Interviewer: A tryptophan, next to last in the target chain, lies at the heart of this site on phosphoglycerate kinase, and the binder is a nanobody.

The target sequence is: MGLDMYAYATADTFDAEVDFIPKTAAEIAYWRKHPNLHGWMEKLYYAKGGHDIDFNCANVALTVEDLDRLEADIRAKALPFTEGFFFGESDGSEVEGDLAFIVAARAAIVEGKTVFYTAWW

The starting design is: QVQLQESGGGLVQPGGSLRLSCAASGSTVDIYYRGWYRQAPGKQREQVATIDEDGDAYYADSVKGRFTISRDNAKNTVYLQMNSLKPEDTAVYYCNAVYLNENGLPRKSWGQGTQVTVSS

Here is the predicted structure of the unmutated complex.
Amino acid sequence: MGLDMYAYATADTFDAEVDFIPKTAAEIAYWRKHPNLHGWMEKLYYAKGGHDIDFNCANVALTVEDLDRLEADIRAKALPFTEGFFFGESDGSEVEGDLAFIVAARAAIVEGKTVFYTAWW
Amino acid sequence: QVQLQESGGGLVQPGGSLRLSCAASGSTVDIYYRGWYRQAPGKQREQVATIDEDGDAYYADSVKGRFTISRDNAKNTVYLQMNSLKPEDTAVYYCNAVYLNENGLPRKSWGQGTQVTVSS
């Protein structure tokens, strides 16, 4: 039991950046118990009008503009402090993996794919 | 898609007991775990109890020793036995199910909720 976090790339297209249902997707990143990244994604999700009550098994798309802001926040050590019973703690060791995700996500967008984040616990 | 229906809520005096049920119907995709959550007025929804596919259960600290989650696979139903109820247990109780769809993507379903009120 614990926070599992995924980023995917999909060739599916959607009319919305939240709460869409992809038919196919390829995993491009995985994290376990990195709550400060999850909290950043949760803020993005609700800012885009997400309807899910606890951001569990809900999808949020990441645009190039979102990735630019995320990368800046990662490098500035400005991910929001986030806690939850199953979430564990972010301890700073995640930065290399976070930046590797940014590289993979930008590449997927250049290929014409939609990048999205989801998590469950 | 998995559809969920709760039942068993109601009004009970402090120290009393209730048993909630959550029947699942619809798609036969694998369900990885089932849970009970609650939301009191003016508060965020919180996890109360979960049971995974192996039958292992987790409980929030506030309900440990008083609540028991259980599962009847033949009926596709999970239960929440609530004993020694306190006024602070008053909330709408929701069940959920978390599963992977046919493409390996996580999905969840929620019930409509059932009210539990603990009052003199």
């Amino acid at each position: 039991m614990g926070l599992d976090m995924y980023a995917y790339a999909t060739a599916d297209t959607f009319d919305a950046e939240v709460d869409f249902i992809p038919k196919t997707a390829a995993e491009i990143a995985y994290w376990r118990k990195h709550p400060n990244l999850h909290g950043w994604m949760e803020k993005l999700y609700y800012a885009k009008g997400g309807h899910d009550i606890d951001f569990n098994c809900a999808n949020v798309a990441l645009t190039v503009e979102d990735l630019d802001r995320l990368e800046a926040d990662i490098r500035a050590k400005a991910l929001p402090f986030t806690e939850g019973f199953f979430f564990g703690e972010s301890d700073g060791s995640e930065v290399e993996g976070d930046l590797a995700f940014i590289v993979a996500a930008r590449a997927a967008i250049v290929e014409g794919k939609t990048v999205f984040y989801t998590a469950w616990w | 898609q998995v559809q969920l229906q709760e039942s068993g809520g109601g009004l009970v005096q402090p120290g009393g007991s209730l048993r909630l049920s959550c029947a699942a119907s619809g798609s036969t995709v694998d369900i990885y775990y089932r849970g009970w959550y609650r939301q009191a007025p003016g508060k965020q929804r919180e996890q109360v109890a979960t049971i995974d596919e192996d039958g292992d259960a987790y409980y929030a600290d506030s309900v440990k020793g008083r609540f028991t989650i259980s599962r009847d696979n033949a009926k596709n139903t999970v239960y929440l036995q609530m004993n020694s109820l306190k006024p602070e247990d008053t909330a709408v109780y929701y069940c959920n199910a978390v599963y992977l769809n046919e493409n390996g993507l996580p999905r969840k379903s929620w019930g409509q909720g059932t009210q539990v009120t603990v009052s003199s």

Numbering sequentially along each chain, not by an antibody scheme, how do the two meet?

Designer: The structures, and every call on whether binding rises, falls or holds, are computed rather than measured. That tryptophan is the target's W120, and the binder's Y32, V98, L100 and P106 gather around it. Binder Y33 meets target W121, binder Y58 rests on target M1, F85 and F86, and binder K108 pairs with the target's acidic D52 and D54.

Interviewer: Does Y32->V/L105->I/K108->I render the binder less effective?

Designer: Yes, it is predicted to be less effective. Beforehand, Y32 in CDR1 lies against target W120, while in CDR3, L105 contacts target Y8, P22 and A25 and K108 makes its salt bridges. The variant cannot be placed reliably, so its contacts are unknown. Losing the positive charge is a plausible cause, but the edits aren't separated.

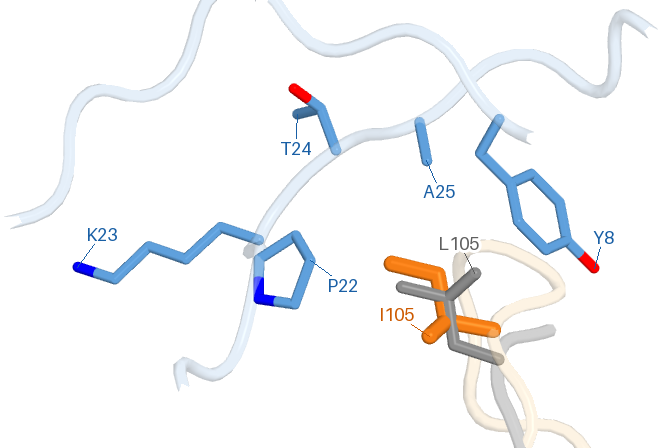
L105->I is shown with the old side chain in gray, the new one in orange, and target Y8, P22, K23, T24 and A25 in blue. The close-ups each come from a single predicted structure, whose polar contacts are dashed; the discussion ignores those that don't recur across predictions.

Interviewer: Is binding preserved, improved or reduced following T50->F/L100->Y/K108->F?

Designer: Reduced, the prediction says. T50 in CDR2 only grazes target M1, and L100 in CDR3 sits on target W120. With rings at both positions and in place of K108, no dependable binding arrangement emerges. Added bulk or the missing charge could be responsible.

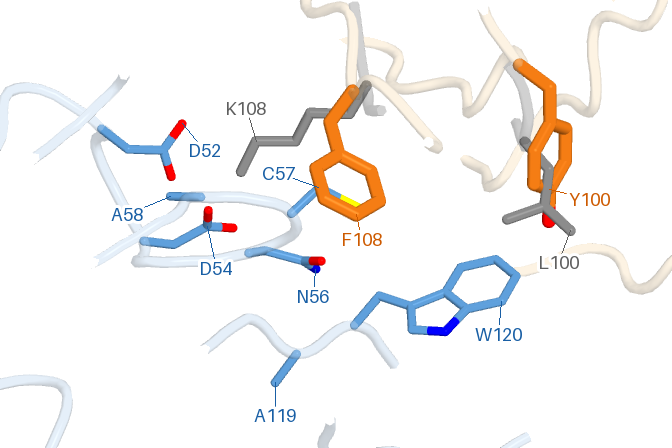
K108->F and L100->Y are laid onto the earlier design's pose, near target D52, D54, N56, C57 and W120.

Interviewer: Give me a call on Y32->D/G104->N/L105->V: keep, cut or indifferent?

Designer: Indifferent; predicted binding is about flat. D32 still touches target W120. In CDR3, N104 makes a backbone hydrogen bond to target Y8, where glycine has no steady contact, while the shorter V105 keeps Y8 but gives up target P22 and A25. Binder P106 gains contacts, and binder N103 stops leaning on target K23. Gains and losses may cancel, and the start remains the working design.

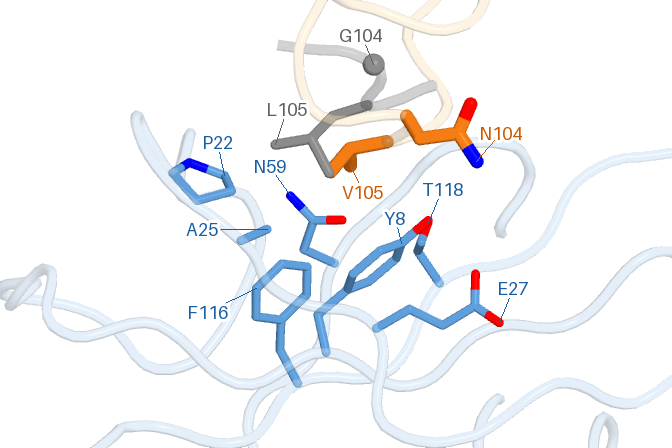
L105->V and G104->N appear with target residues including Y8, P22 and A25.

Interviewer: Does P106->I make this a better binder?

Designer: No, a worse one, as modelled. This CDR3 proline rests against target W120, and the isoleucine variant finds no convincing placement. Isoleucine branches right beside the backbone, which may suit the loop poorly, though there are no new contacts to confirm that.

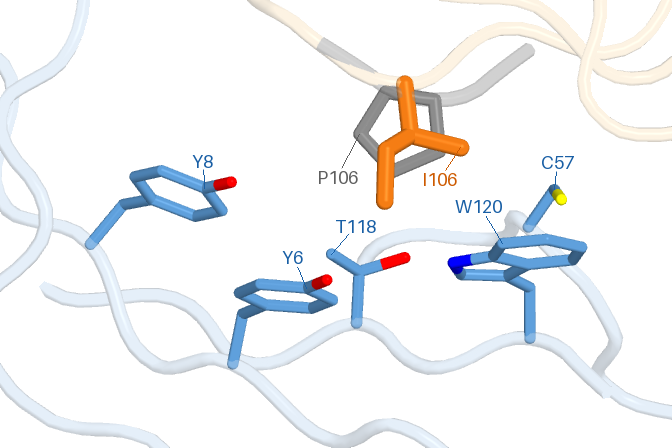
P106->I is shown with target Y6, Y8, C57, T118 and W120.

Interviewer: With Y32->A/Y33->F/L105->R, does the binder become less sticky?

Designer: Yes, it is expected to be less sticky. Y33 in CDR1 lies against target W121 and hydrogen-bonds to its backbone. The trial removes that tyrosine's hydroxyl, takes Y32's ring off target W120, and puts a charge where L105 meets a largely nonpolar patch. The resulting complex is too uncertain to show which matters.

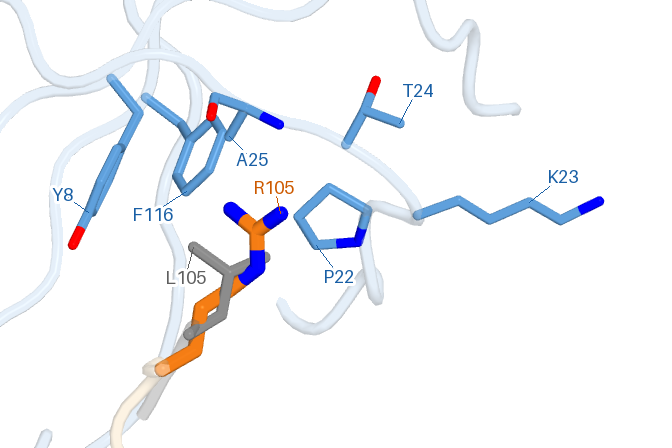
L105->R is shown with target Y8, P22, K23, T24, A25 and F116.

Interviewer: What's the verdict on Y33->G/Y58->F/K108->H?

Designer: Unfavourable, with weaker predicted binding. Glycine leaves no side chain for target W121, and histidine, mostly neutral, is a poor partner for target D52 and D54. Position 58 in CDR2 at least keeps a ring. Without a trustworthy structure, I can't apportion the loss.

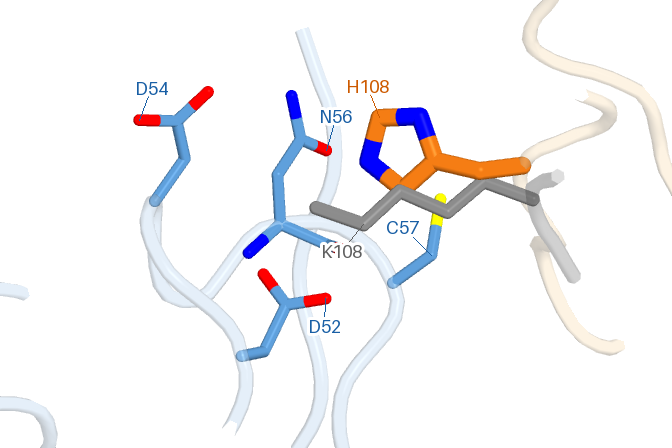
K108->H is shown with target D52, D54, N56 and C57.

Interviewer: Does K108->Y alone render the binder less effective?

Designer: Yes, less effective in the prediction. Besides its salt bridges, the lysine hydrogen-bonds to the backbone of target N56 and lies along N56 and C57. With tyrosine, the binder has no well-defined position on the target. This trial isolates the residue, and suggests that the acidic loop prefers a flexible, positive partner.

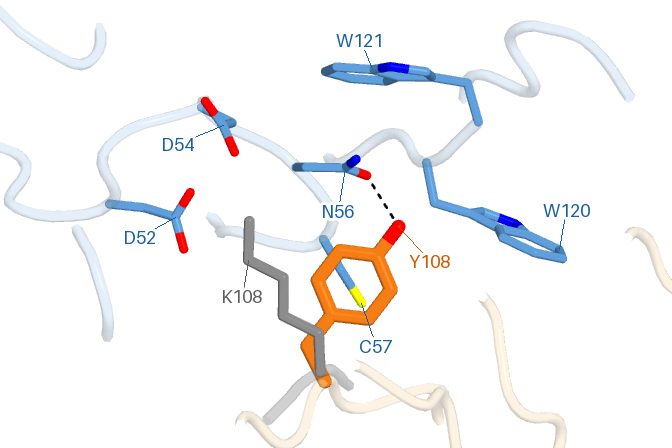
K108->Y appears with target D52, D54, N56, C57, W120 and W121.

Interviewer: Is binding preserved, improved or reduced following L100->R?

Designer: Improved, as computed, and this becomes the working design. Arginine keeps leucine's contact with target W120 and adds a hydrogen bond to target Y6. Its long stem can lie against a ring while its tip makes a polar contact, which may explain the gain. Binder P106 also picks up target T118, while binder L105 loses target A25.

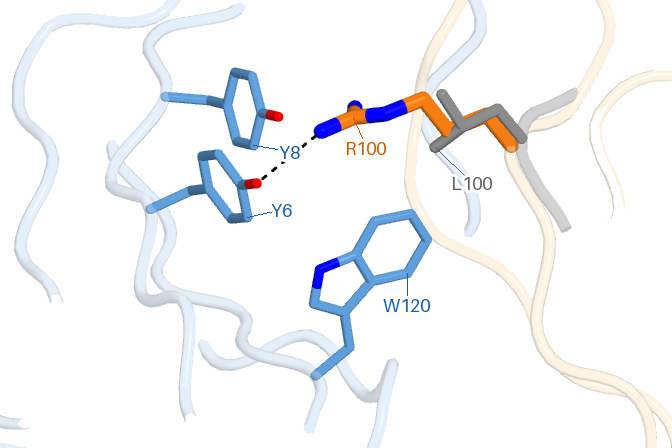
L100->R is shown with target Y6, Y8 and W120.

Interviewer: Your call on Y32->H/V98->R/R100->K: keep, cut or indifferent?

Designer: Keep; predicted binding improves greatly, and all three edits carry forward. H32 and K100 stay on target W120, and K100 retains the bond to target Y6. In CDR3, V98 touches target C57 and W120, whereas R98 keeps C57 and hydrogen-bonds to the backbone of target W121. Binder Y33 loses its own bond there but gains contact with W120. W121 ends the chain shown, so a positive side chain may suit its terminal carboxylate, though no single edit can take the credit.

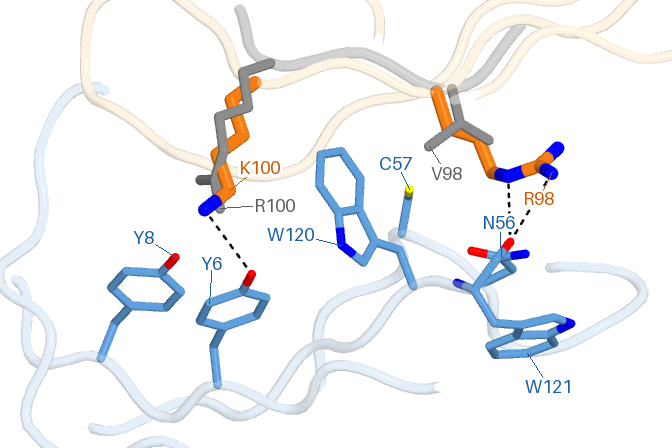
V98->R and R100->K appear with target Y6, Y8, N56, C57, W120 and W121.

Interviewer: Does G104->S make this a better binder?

Designer: No, it is predicted to be much the same. Glycine brushes target Y8, and serine makes a backbone hydrogen bond to it. Such a bond may only replace one to water. The working design keeps glycine.

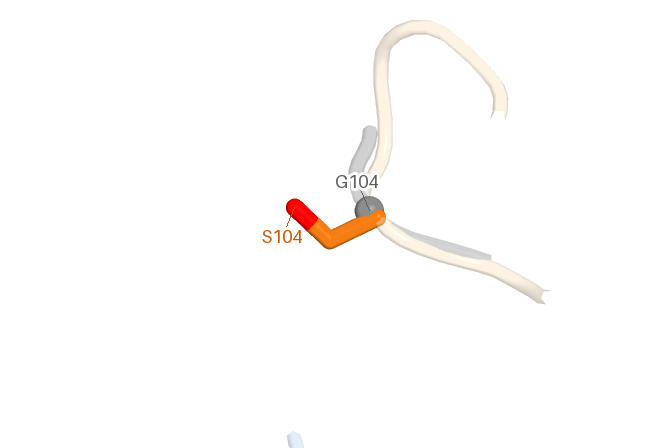
G104->S is shown with no target residue close enough to be drawn.

Interviewer: With Y58->E, does the binder become less sticky?

Designer: Yes, less sticky, as modelled. Tyrosine spans target M1, F85 and F86, while glutamate reaches only F86. A charged carboxylate is probably a poor substitute for a broad ring on so oily a patch, and Y58 stays.

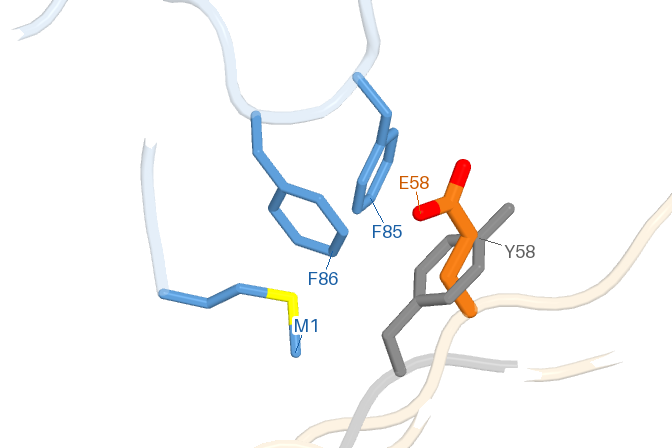
Y58->E is shown with target M1, F85 and F86.

Interviewer: What's the verdict on H32->N/Y58->E/L105->F?

Designer: Unfavourable, with far weaker predicted binding. N32 still meets target W120, and F105 adds target T24 to leucine's contacts. But E58 again loses target F85, binder K100 loses its bond to target Y6, and binder P106 comes off target Y6 and Y8. The glutamate is unfavourable alone, but the further drop can't be assigned to either companion.

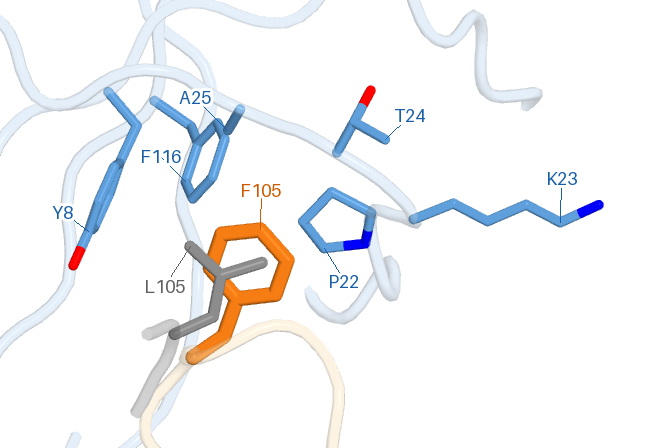
L105->F appears with target Y8, P22, K23, T24, A25 and F116.

Interviewer: Does Y99->I render the binder less effective?

Designer: Yes, far less effective, by the prediction. Either side chain at this CDR3 position only skims target W120, so direct contacts don't explain it. Elsewhere, binder Y33 loses target W121 and binder L105 gains target T24. Perhaps the tyrosine supports the loop's shape.

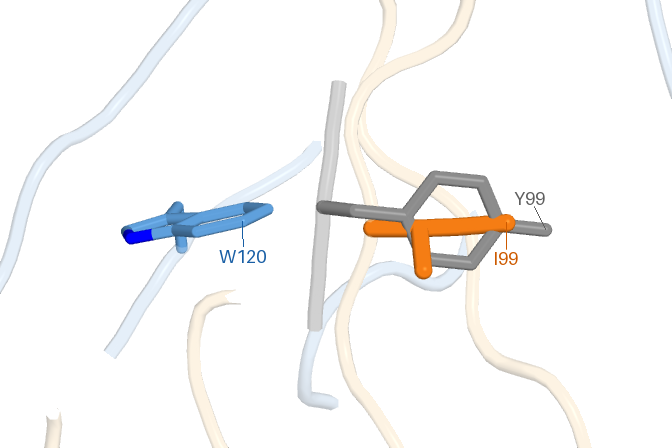
Y99->I is shown with target W120.

Interviewer: Is binding preserved, improved or reduced following R98->Y/K100->Y/R107->I?

Designer: Predicted binding is reduced. Y98 touches target N56, C57 and W120 but lacks arginine's bond to target W121. Y100 keeps the contacts with target Y6 and W120. Further along CDR3, R107 rests on target I21, whereas I107 only brushes target C57 and W120. Binder K108 also loses its salt bridge to target D54. Each edit removes a positive charge, which may collectively hurt against an acidic target.

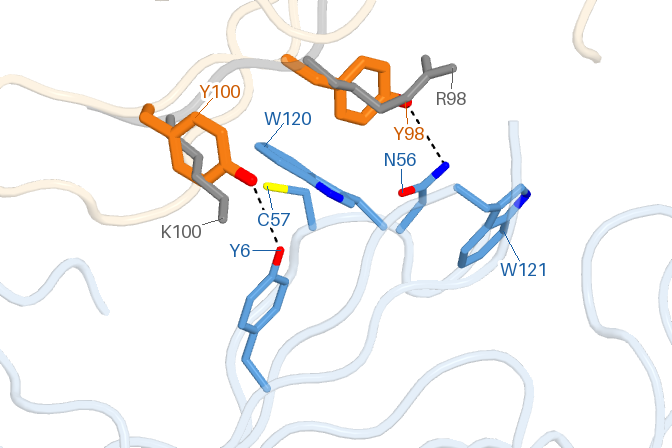
R98->Y and K100->Y appear with target Y6, N56, C57, W120 and W121.

Interviewer: Keep, cut or indifferent on Y33->W?

Designer: Cut; computed binding worsens sharply. In the working design, Y33 touches target M1, W120 and W121, while tryptophan retains only M1. The larger ring system probably cannot settle into the same space, so being aromatic seems not to be enough.

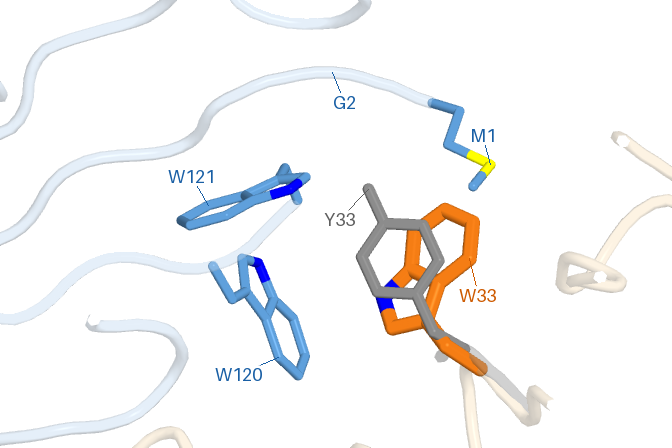
Y33->W is shown with target M1, G2, W120 and W121.

Interviewer: Does P106->L make this a better binder?

Designer: Yes, it is predicted to, and the edit is kept. Proline here touches target Y6, Y8, T118 and W120, and leucine trades Y8 for target C57 and A119. That fit apparently outweighs losing binder K100's bond to target Y6 and binder R107's contact with target I21. Leucine branches farther from the backbone than isoleucine, which might explain their opposite outcomes, but the isoleucine edit sits in the starting design, so the surroundings differ too.

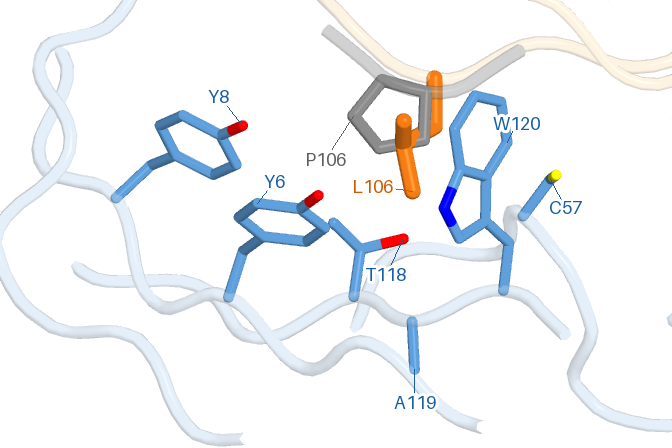
P106->L is shown with target Y6, Y8, C57, T118, A119 and W120.

Interviewer: Which design comes out best overall?

Designer: The one carrying Y32->H/V98->R/L100->K/P106->L. It is predicted to bind far better than the start, with a confidently modelled interface.

Its sequence is: QVQLQESGGGLVQPGGSLRLSCAASGSTVDIHYRGWYRQAPGKQREQVATIDEDGDAYYADSVKGRFTISRDNAKNTVYLQMNSLKPEDTAVYYCNARYKNENGLLRKSWGQGTQVTVSS

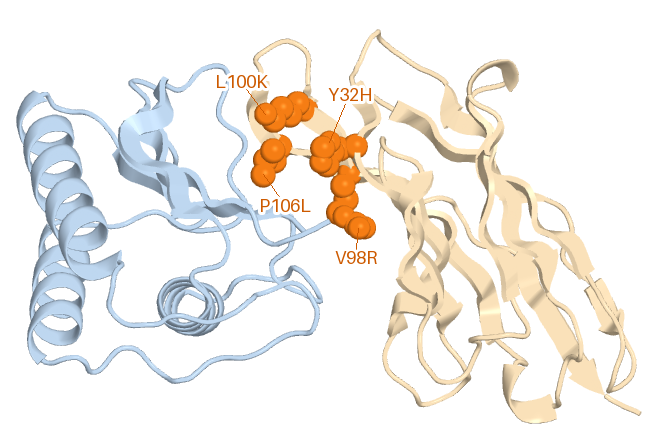
The whole final complex shows the target in pale blue and the binder in pale orange, with side chains that differ from the start as orange spheres.

Interviewer: So what does this target want from a binder?

Designer: The predictions favour close packing around target W120, with positive side chains nearby. On the binder, that means leucine at 106, tyrosine at 33, and lysine at 108 for target D52 and D54. They favour a long, positive residue at 100, and arginine at 98 reaching the backbone of target W121, although R98 and H32 are supported only as part of a joint change. Binder Y58 suits the hydrophobic patch of target M1, F85 and F86, and binder Y99 is worth keeping despite its slight contact.

They argue against removing the charge at 108, putting an acid at 58, enlarging 33 to tryptophan, or using isoleucine at 99 or, at least in the starting design, at 106.